# Redesigning a nanobody against a tetratricopeptide repeat protein

A tryptophan sits on a helix in the middle of this site, with leucines nearby and charged side chains around them. It belongs to our target, a tetratricopeptide repeat protein from Thiorhodovibrio.

Target sequence: MQESEVKTLVDFDGVLRIAQLELPADDYAMILDADAGAPEAECEFGLWLLENGRETLAVEWLQRAAHAGVADAMQWLGKLYARGEGVEQDEAQATEWIKQAAAHGHPIAQRQVAELGL

Starting nanobody: QVQLQESGGGLVQAGGSLKLSCTASGLTKTTYTLGWFRQIARKKREFVASISTYFGDTNYLDSVKGRFIISRDDAKNTLYLQMNSLKPEDTAVYYCAAMRLSSNTEDPSNYRYWGQGTQVTVSS

The predicted pose of the binder on its target:
């Protein structure tokens, strides 16, 4: 699989970096699953993009996963909006994403909601 | 290829302290979340603490918050758990574990790599 398929999935900078770098087999598999629309893989790919300095693209992929119901992605979006990483800082949006994660059963987000009286 | 090895377990009196270590090999740079779990006989593994490698965010089981401190030394690829004010109910086998970067760090089913465990026994 399918280096050419990976090249099709990410924005231009992401595709070039993947095509020019050797990736562990697990990273290739995760990226292919994200392209296929697997929501948990979309979240994992978003987090991988954060690790590789692609914050704006990471937010896009985390938003895909969050809209597909992945509570982990919602909780991360809350952190990113609170800190202004990959998006302009927005405390109201950060709070809304944390509430959504809690509503989807995320235990860390549920404690955050309880502690903050949301 | 990822291998995790715990050390530092043992017998300690209630109120005492113990520091666990977990040496990791084969982890790629900052792509993993690291955690500690514990297991009392015949029970499911219980989340204790985790640390994210991206923001350095920590998370703790409520009953250990304020008593246990998770930390890491990236240069040594070593995860630590400082356990203070130990209670008999902290007696368990403690496991270190690793998963890809994720925010759902309390679910043991998300952790791909596990150490062999180290026994911690707290006597009254």
């Amino acid at each position: 699989m399918q280096e050419s398929e990976v090249k099709t999935l990410v924005d231009f900078d992401g595709v070039l970096r993947i095509a020019q770098l050797e990736l562990p087999a697990d990273d290739y598999a995760m990226i292919l699953d994200a392209d296929a629309g697997a929501p948990e893989a979309e979240c994992e790919f978003g987090l991988w993009l954060l690790e590789n300095g692609r914050e704006t693209l990471a937010v896009e992929w985390l938003q895909r996963a969050a809209h597909a119901g992945v509570a982990d992605a919602m909780q991360w979006l809350g952190k990113l909006y609170a800190r202004g990483e990959g998006v302009e800082q927005d405390e109201a949006q950060a709070t809304e994403w944390i509430k959504q994660a809690a509503a989807h059963g995320h235990p860390i987000a549920q404690r955050q909601v309880a502690e903050l009286g949301l | 290829q990822v291998q995790l090895q715990e050390s530092g377990g043992g017998l300690v009196q209630a109120g005492g302290s113990l520091k666990l270590s977990c040496t990791a090999s084969g982890l790629t740079k900052t792509t993993y979340t690291l955690g500690w779990f514990r297991q009392i006989a015949r029970k499911k593994r219980e989340f204790v603490a985790s640390i994210s490698t991206y923001f350095g965010d920590t998370n703790y089981l409520d009953s250990v918050k304020g008593r246990f401190i998770i930390s890491r030394d990236d240069a040594k690829n070593t995860l630590y758990l400082q356990m203070n004010s130990l209670k008999p109910e902290d007696t368990a086998v403690y496991y270190c574990a690793a998963m890809r970067l994720s925010s759902n760090t309390e679910d043991p089913s998300n952790y791909r790599y596990w150490g062999q465990g180290t026994q911690v026994t707290v006597s009254s």

Numbering runs sequentially along each chain, with no antibody scheme. Every structure and outcome here is a computed prediction, untested by experiment. Each mutant is built from, and compared with, the parent sequence, meaning the best nanobody so far.

## 1. Y54R/R100H

In CDR2, Tyr54 rests against the target's Leu50 and Trp76, while Arg100 in CDR3 forms a salt bridge with target Asp27. Predicted affinity decreases, and no reliable pose emerges. Charge beside a hydrophobic patch or a weakened ion pair could each be responsible.

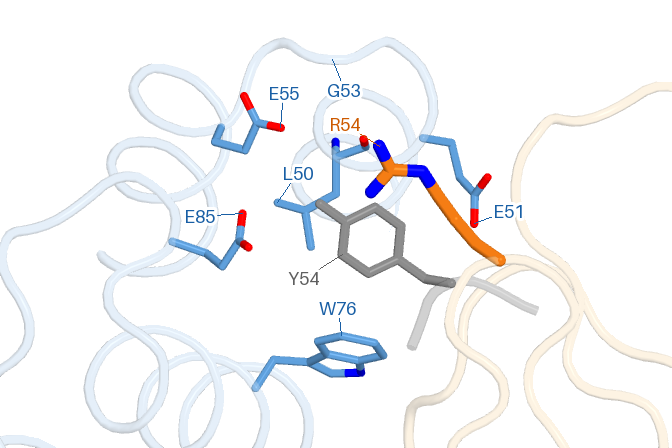
Y54R overlaid on the parent pose near target Leu50 and Trp76, with the old side chain gray, the new orange and target residues blue. The close-ups each come from a single predicted structure, whose polar contacts are dashed; the text follows the consensus of the predictions, so the two can differ.

## 2. D57L/L101I/S102P

Asp57 in CDR2 pairs with the target's Lys79 and Arg83. In CDR3, Leu101 contacts target Leu47, Glu51 and Trp76, and Ser102 hydrogen-bonds to target Asp72. The mutant is inferior by the score and cannot be placed with confidence. It removes a carboxylate and a hydroxyl while reshaping a packing residue, so the cause is unresolved.

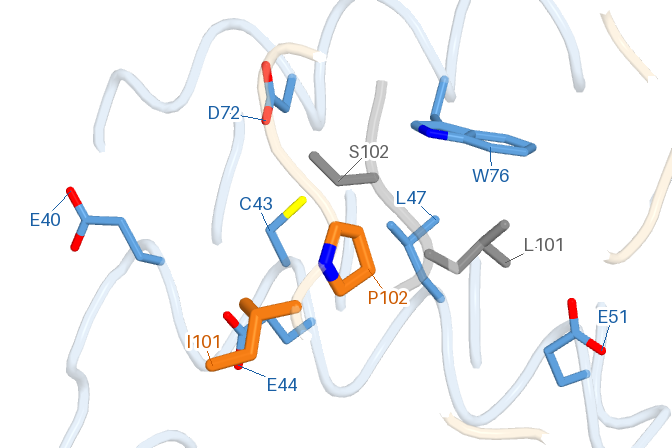
S102P and L101I overlaid on the parent pose near target Leu47, Asp72 and Trp76.

## 3. T30R/D57V/S103G

Thr30 in CDR1 grazes the target's Glu51, and Asp57 faces its basic pair. Ser103 in CDR3 hydrogen-bonds to target Asp72 and His106 and lies against Gln75 and Trp76. The combination is computed to be unfavorable, with an uncertain pose. Losing the acid at 57 again is suggestive, though not isolated.

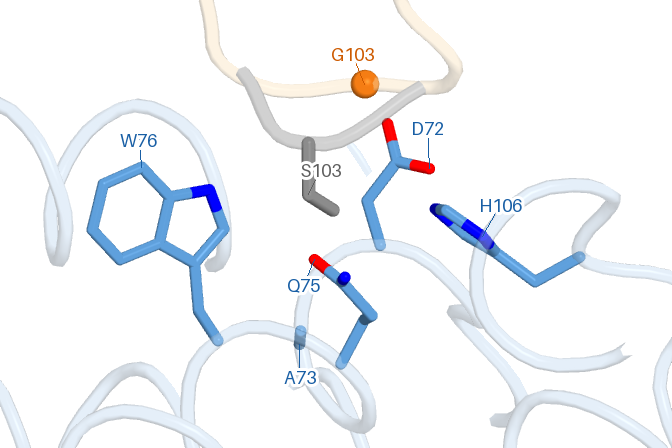
S103G overlaid on the parent pose near target Asp72, Gln75 and His106.

## 4. Y54F/L101N

Both Tyr54 and Leu101 lean on the target's Trp76 and neighboring leucines. The mutations are predicted to destabilize the complex, and no convincing pose is found. Asparagine seems a poor match for this nonpolar surface, but the missing tyrosine hydroxyl may also matter.

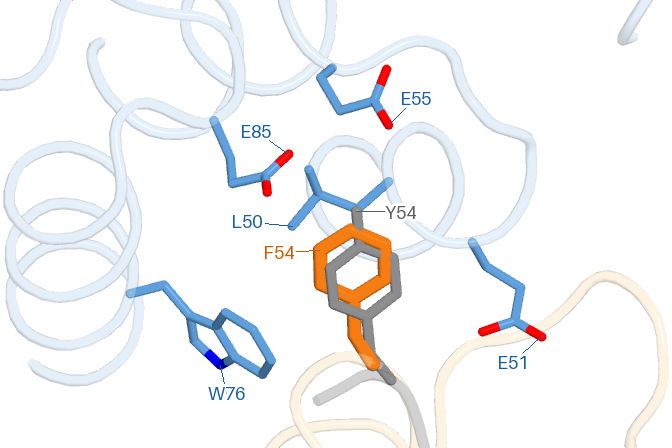
Y54F with target Leu50, Trp76 and Glu85.

## 5. T30R

This time Thr30, at the fringe of target Glu51, changes alone. Predicted affinity is essentially unchanged. Arg30 finds no lasting partner, and the nanobody's Asp57 loses its bridge to target Arg83. By itself, then, T30R probably does not explain mutant 3.

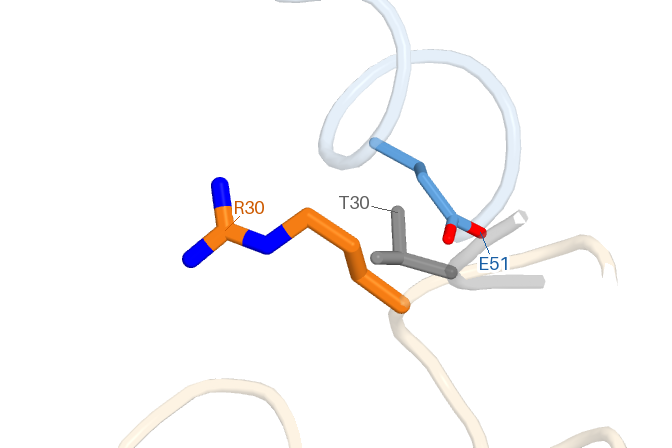
T30R beside target Glu51.

## 6. L101T

Leu101 spans the target's Leu47, Glu51 and Trp76. Threonine here is computed to be unfavorable, leaving the binding mode undefined. A shorter, more polar side chain presumably cannot fill the space between the target's leucine and tryptophan.

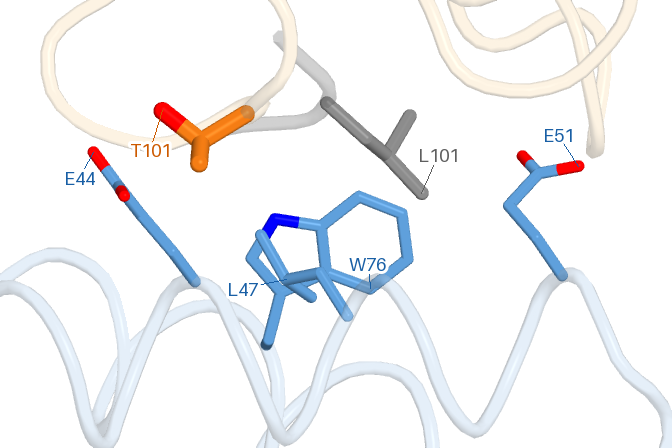
L101T overlaid on the parent pose near target Leu47, Glu51 and Trp76.

## 7. D57E/S103G

Asp57 bridges to target Lys79 and Arg83, and Ser103 bonds to target Asp72 and His106. Predicted affinity increases, and this becomes the parent sequence. Glu57 lies along Lys79 and pairs with it, while Gly103 keeps only a backbone hydrogen bond to Asp72. Unlike valine in mutant 3, glutamate preserves the charge, and its reach may help, but neither mutation is tested alone.

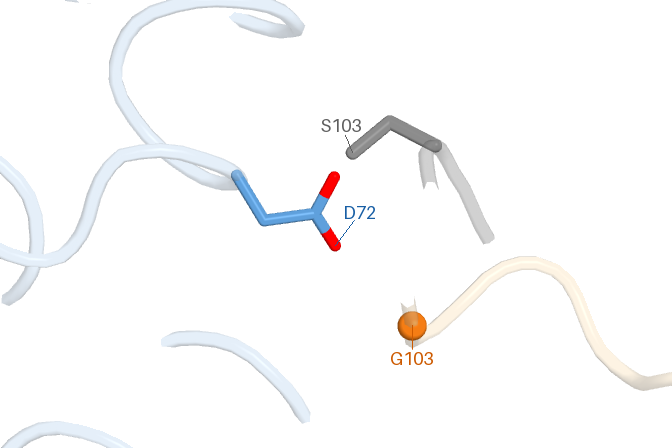
S103G near target Asp72, with the old nanobody overlaid on the new pose.

## 8. N104D/E106M

In CDR3, Asn104 now just brushes the target's Pro107, while Glu106 touches that proline and pairs with target Arg111. The result is level with the parent by the score and is not kept. Asp104 contacts Pro107, and Met106 covers Pro107, Ile108 and Arg111. Added packing may offset the lost salt bridge.

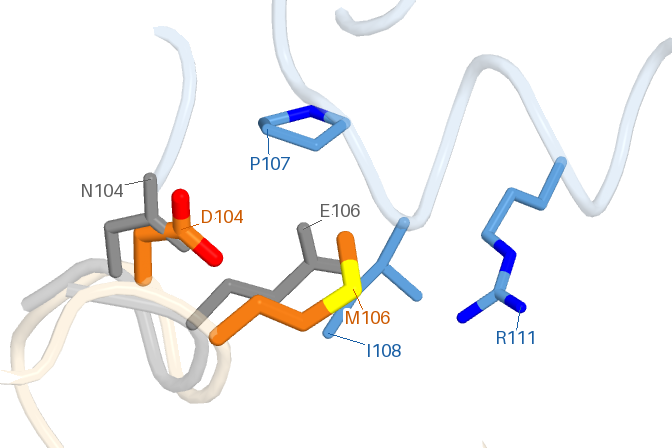
E106M and N104D with target Pro107, Ile108 and Arg111.

## 9. T105Y

Thr105 in CDR3 makes only glancing contact with the target's Ile108. Tyrosine is predicted to destabilize the complex, and the pose becomes unreliable. The ring may be hard to accommodate in this loop, though no contacts establish that.

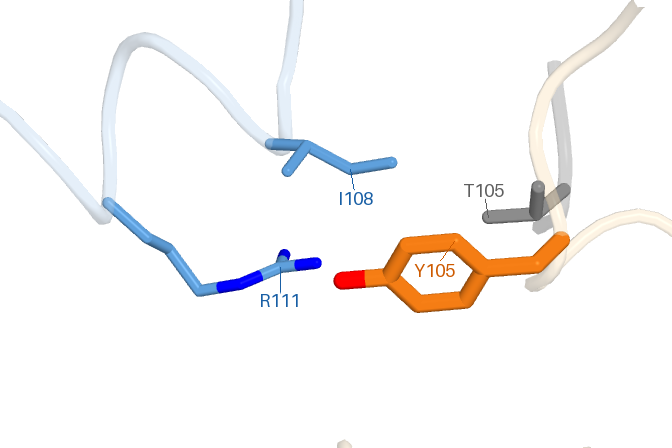
T105Y with target Ile108 and Arg111.

## 10. N104Y/T105Y

Asn104 and Thr105 skim the target's Pro107 and Ile108, respectively. The double mutant is superior by the score and is carried forward. The pose shifts: Tyr104 settles against target Asp72, His106 and Pro107, and Tyr105 against Ile108, while CDR2 loses some packing on target Lys79. Since only N104Y separates this from mutant 9, Tyr104 probably enables an arrangement in which both rings fit.

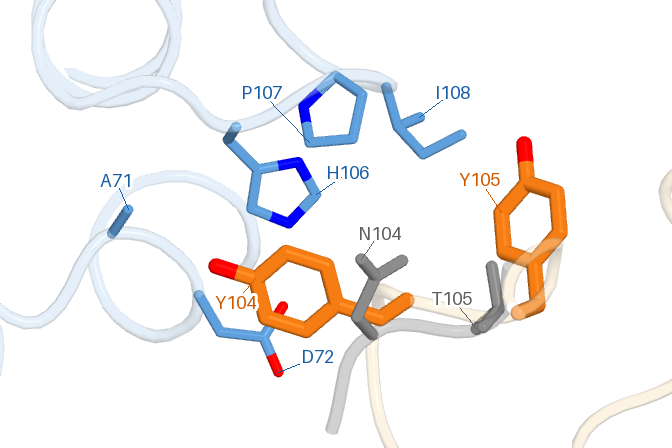
N104Y and T105Y with target Asp72, His106, Pro107 and Ile108.

## 11. L101P

Leu101 still touches the target's Leu47, Glu51 and Trp76. With proline, predicted affinity decreases. Only the Leu47 contact survives at this position. As with threonine, insufficient reach is a plausible cause, and proline also constrains the backbone.

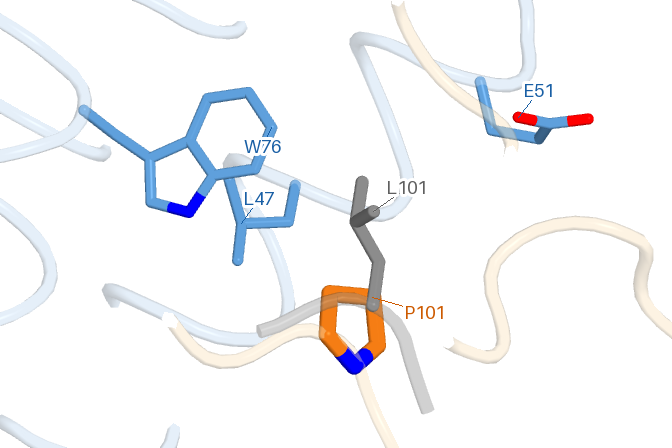
L101P with target Leu47, Glu51 and Trp76.

## 12. Y104Q

Tyr104 lies across the target's Asp72, His106 and Pro107. Glutamine is inferior by the score. It hydrogen-bonds to Asp72 but gives up the ring's packing, and the nanobody's Gly103 loses its own bond to Asp72. New polar contacts with target Glu51 do not compensate, suggesting that a broad aromatic face matters here.

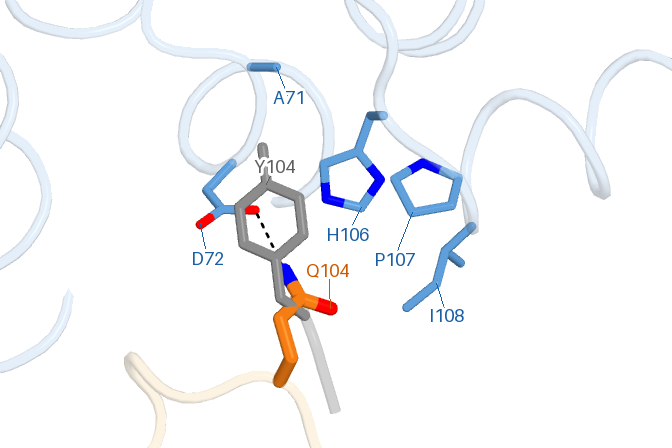
Y104Q with target Asp72, His106 and Pro107.

## 13. G103S

Gly103 holds the target's Asp72 through its backbone alone. Restoring serine is computed to be favorable, giving a new parent sequence. Ser103 keeps that bond, adds hydrogen bonds to target Asp72 and His106, and touches Gln75, which likely explains the gain. This hints that D57E drove mutant 7, although the loop has changed since.

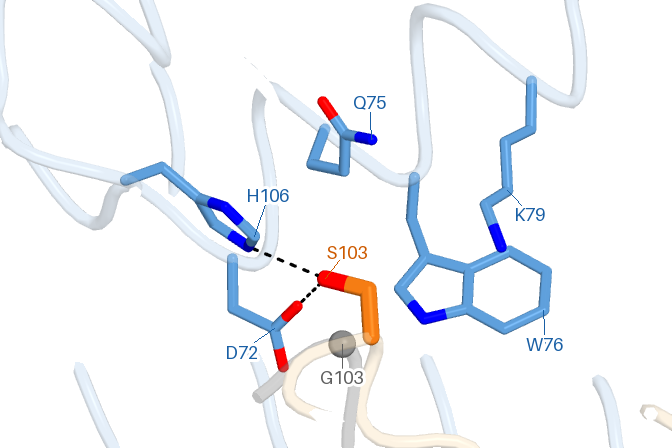
G103S with target Asp72, Gln75 and His106.

## 14. K29R/T31S/S52E

In CDR1, Lys29 lightly touches the target's Trp48, Glu51 and Asn52, and Thr31 its Leu50 and Glu51. Ser52 in CDR2 has no consistent partner. Predicted affinity increases sharply, and all three mutations are kept.

Arg29 lies against target Trp48 and forms salt bridges with Asp27, Glu44 and Glu51. The nanobody's Ser31 and Thr30 hydrogen-bond to Glu51, while its Glu52 only grazes target Trp76. A guanidinium suits such an acidic cluster, making Arg29 the likeliest contributor, but the mutations are not separated.

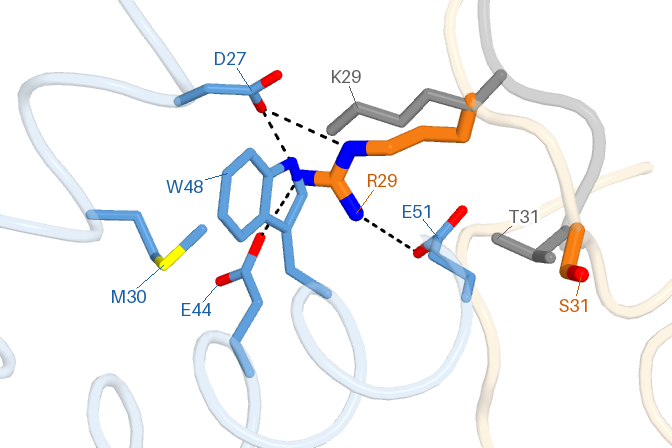
K29R and T31S near target Asp27, Glu44, Trp48 and Glu51, with the old nanobody overlaid on the new pose.

## 15. Y54D

Tyr54 now contacts the target's Leu50, Glu51 and Glu85, hydrogen-bonding to the last. Aspartate is predicted to destabilize the complex severely. It hardly reaches Leu50 or Glu51, and the nanobody also loses Ser31's backbone bond to Glu51 and Arg112's bridge to target Asp26. Lost ring packing and repulsion from the glutamates probably both contribute.

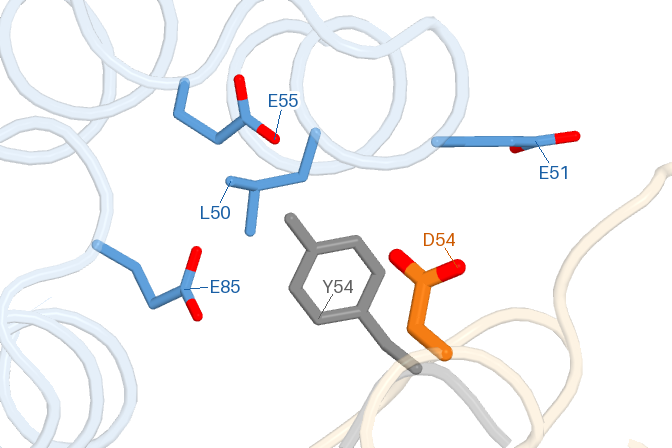
Y54D with target Leu50, Glu51, Glu55 and Glu85.

## What the target wants

The best design is mutant 14, carrying K29R/T31S/S52E/D57E/N104Y/T105Y relative to the start. It is far superior by the score, with a confidently modelled interface.

Final nanobody: QVQLQESGGGLVQAGGSLKLSCTASGLTRTSYTLGWFRQIARKKREFVASIETYFGETNYLDSVKGRFIISRDDAKNTLYLQMNSLKPEDTAVYYCAAMRLSSYYEDPSNYRYWGQGTQVTVSS

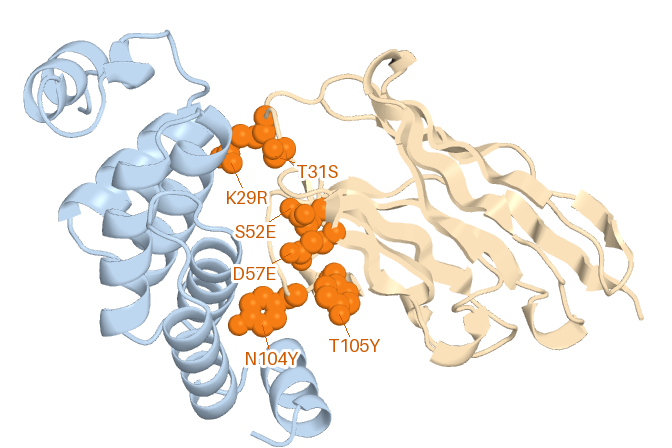
The final complex, with the target pale blue, the nanobody pale orange and side chains that differ from the start as orange spheres.

The predictions favor nonpolar packing around the target's Trp76 and nearby leucines, supplied by the nanobody's Leu101, Phe55 and Tyr54, whose hydroxyl also reaches target Glu85. Around this center they favor complementary charge: arginines at binder positions 29 and 100 for the acidic patch around target Asp27 and Glu44, and glutamate at 57 for target Lys79 and Arg83, though these assignments rest on contacts and combined mutations. Small polar residues at 30 and 31 suit target Glu51.

In CDR3, the predictions favor serine at 103 for target Asp72 and His106, and tyrosine at 104 against target Pro107, with Tyr105 beside it on target Ile108. Position 106 appears more tolerant. They argue against shortening Leu101, placing an acid at 54 or introducing Tyr105 without Tyr104 and, less conclusively, against a hydrophobic residue at 57.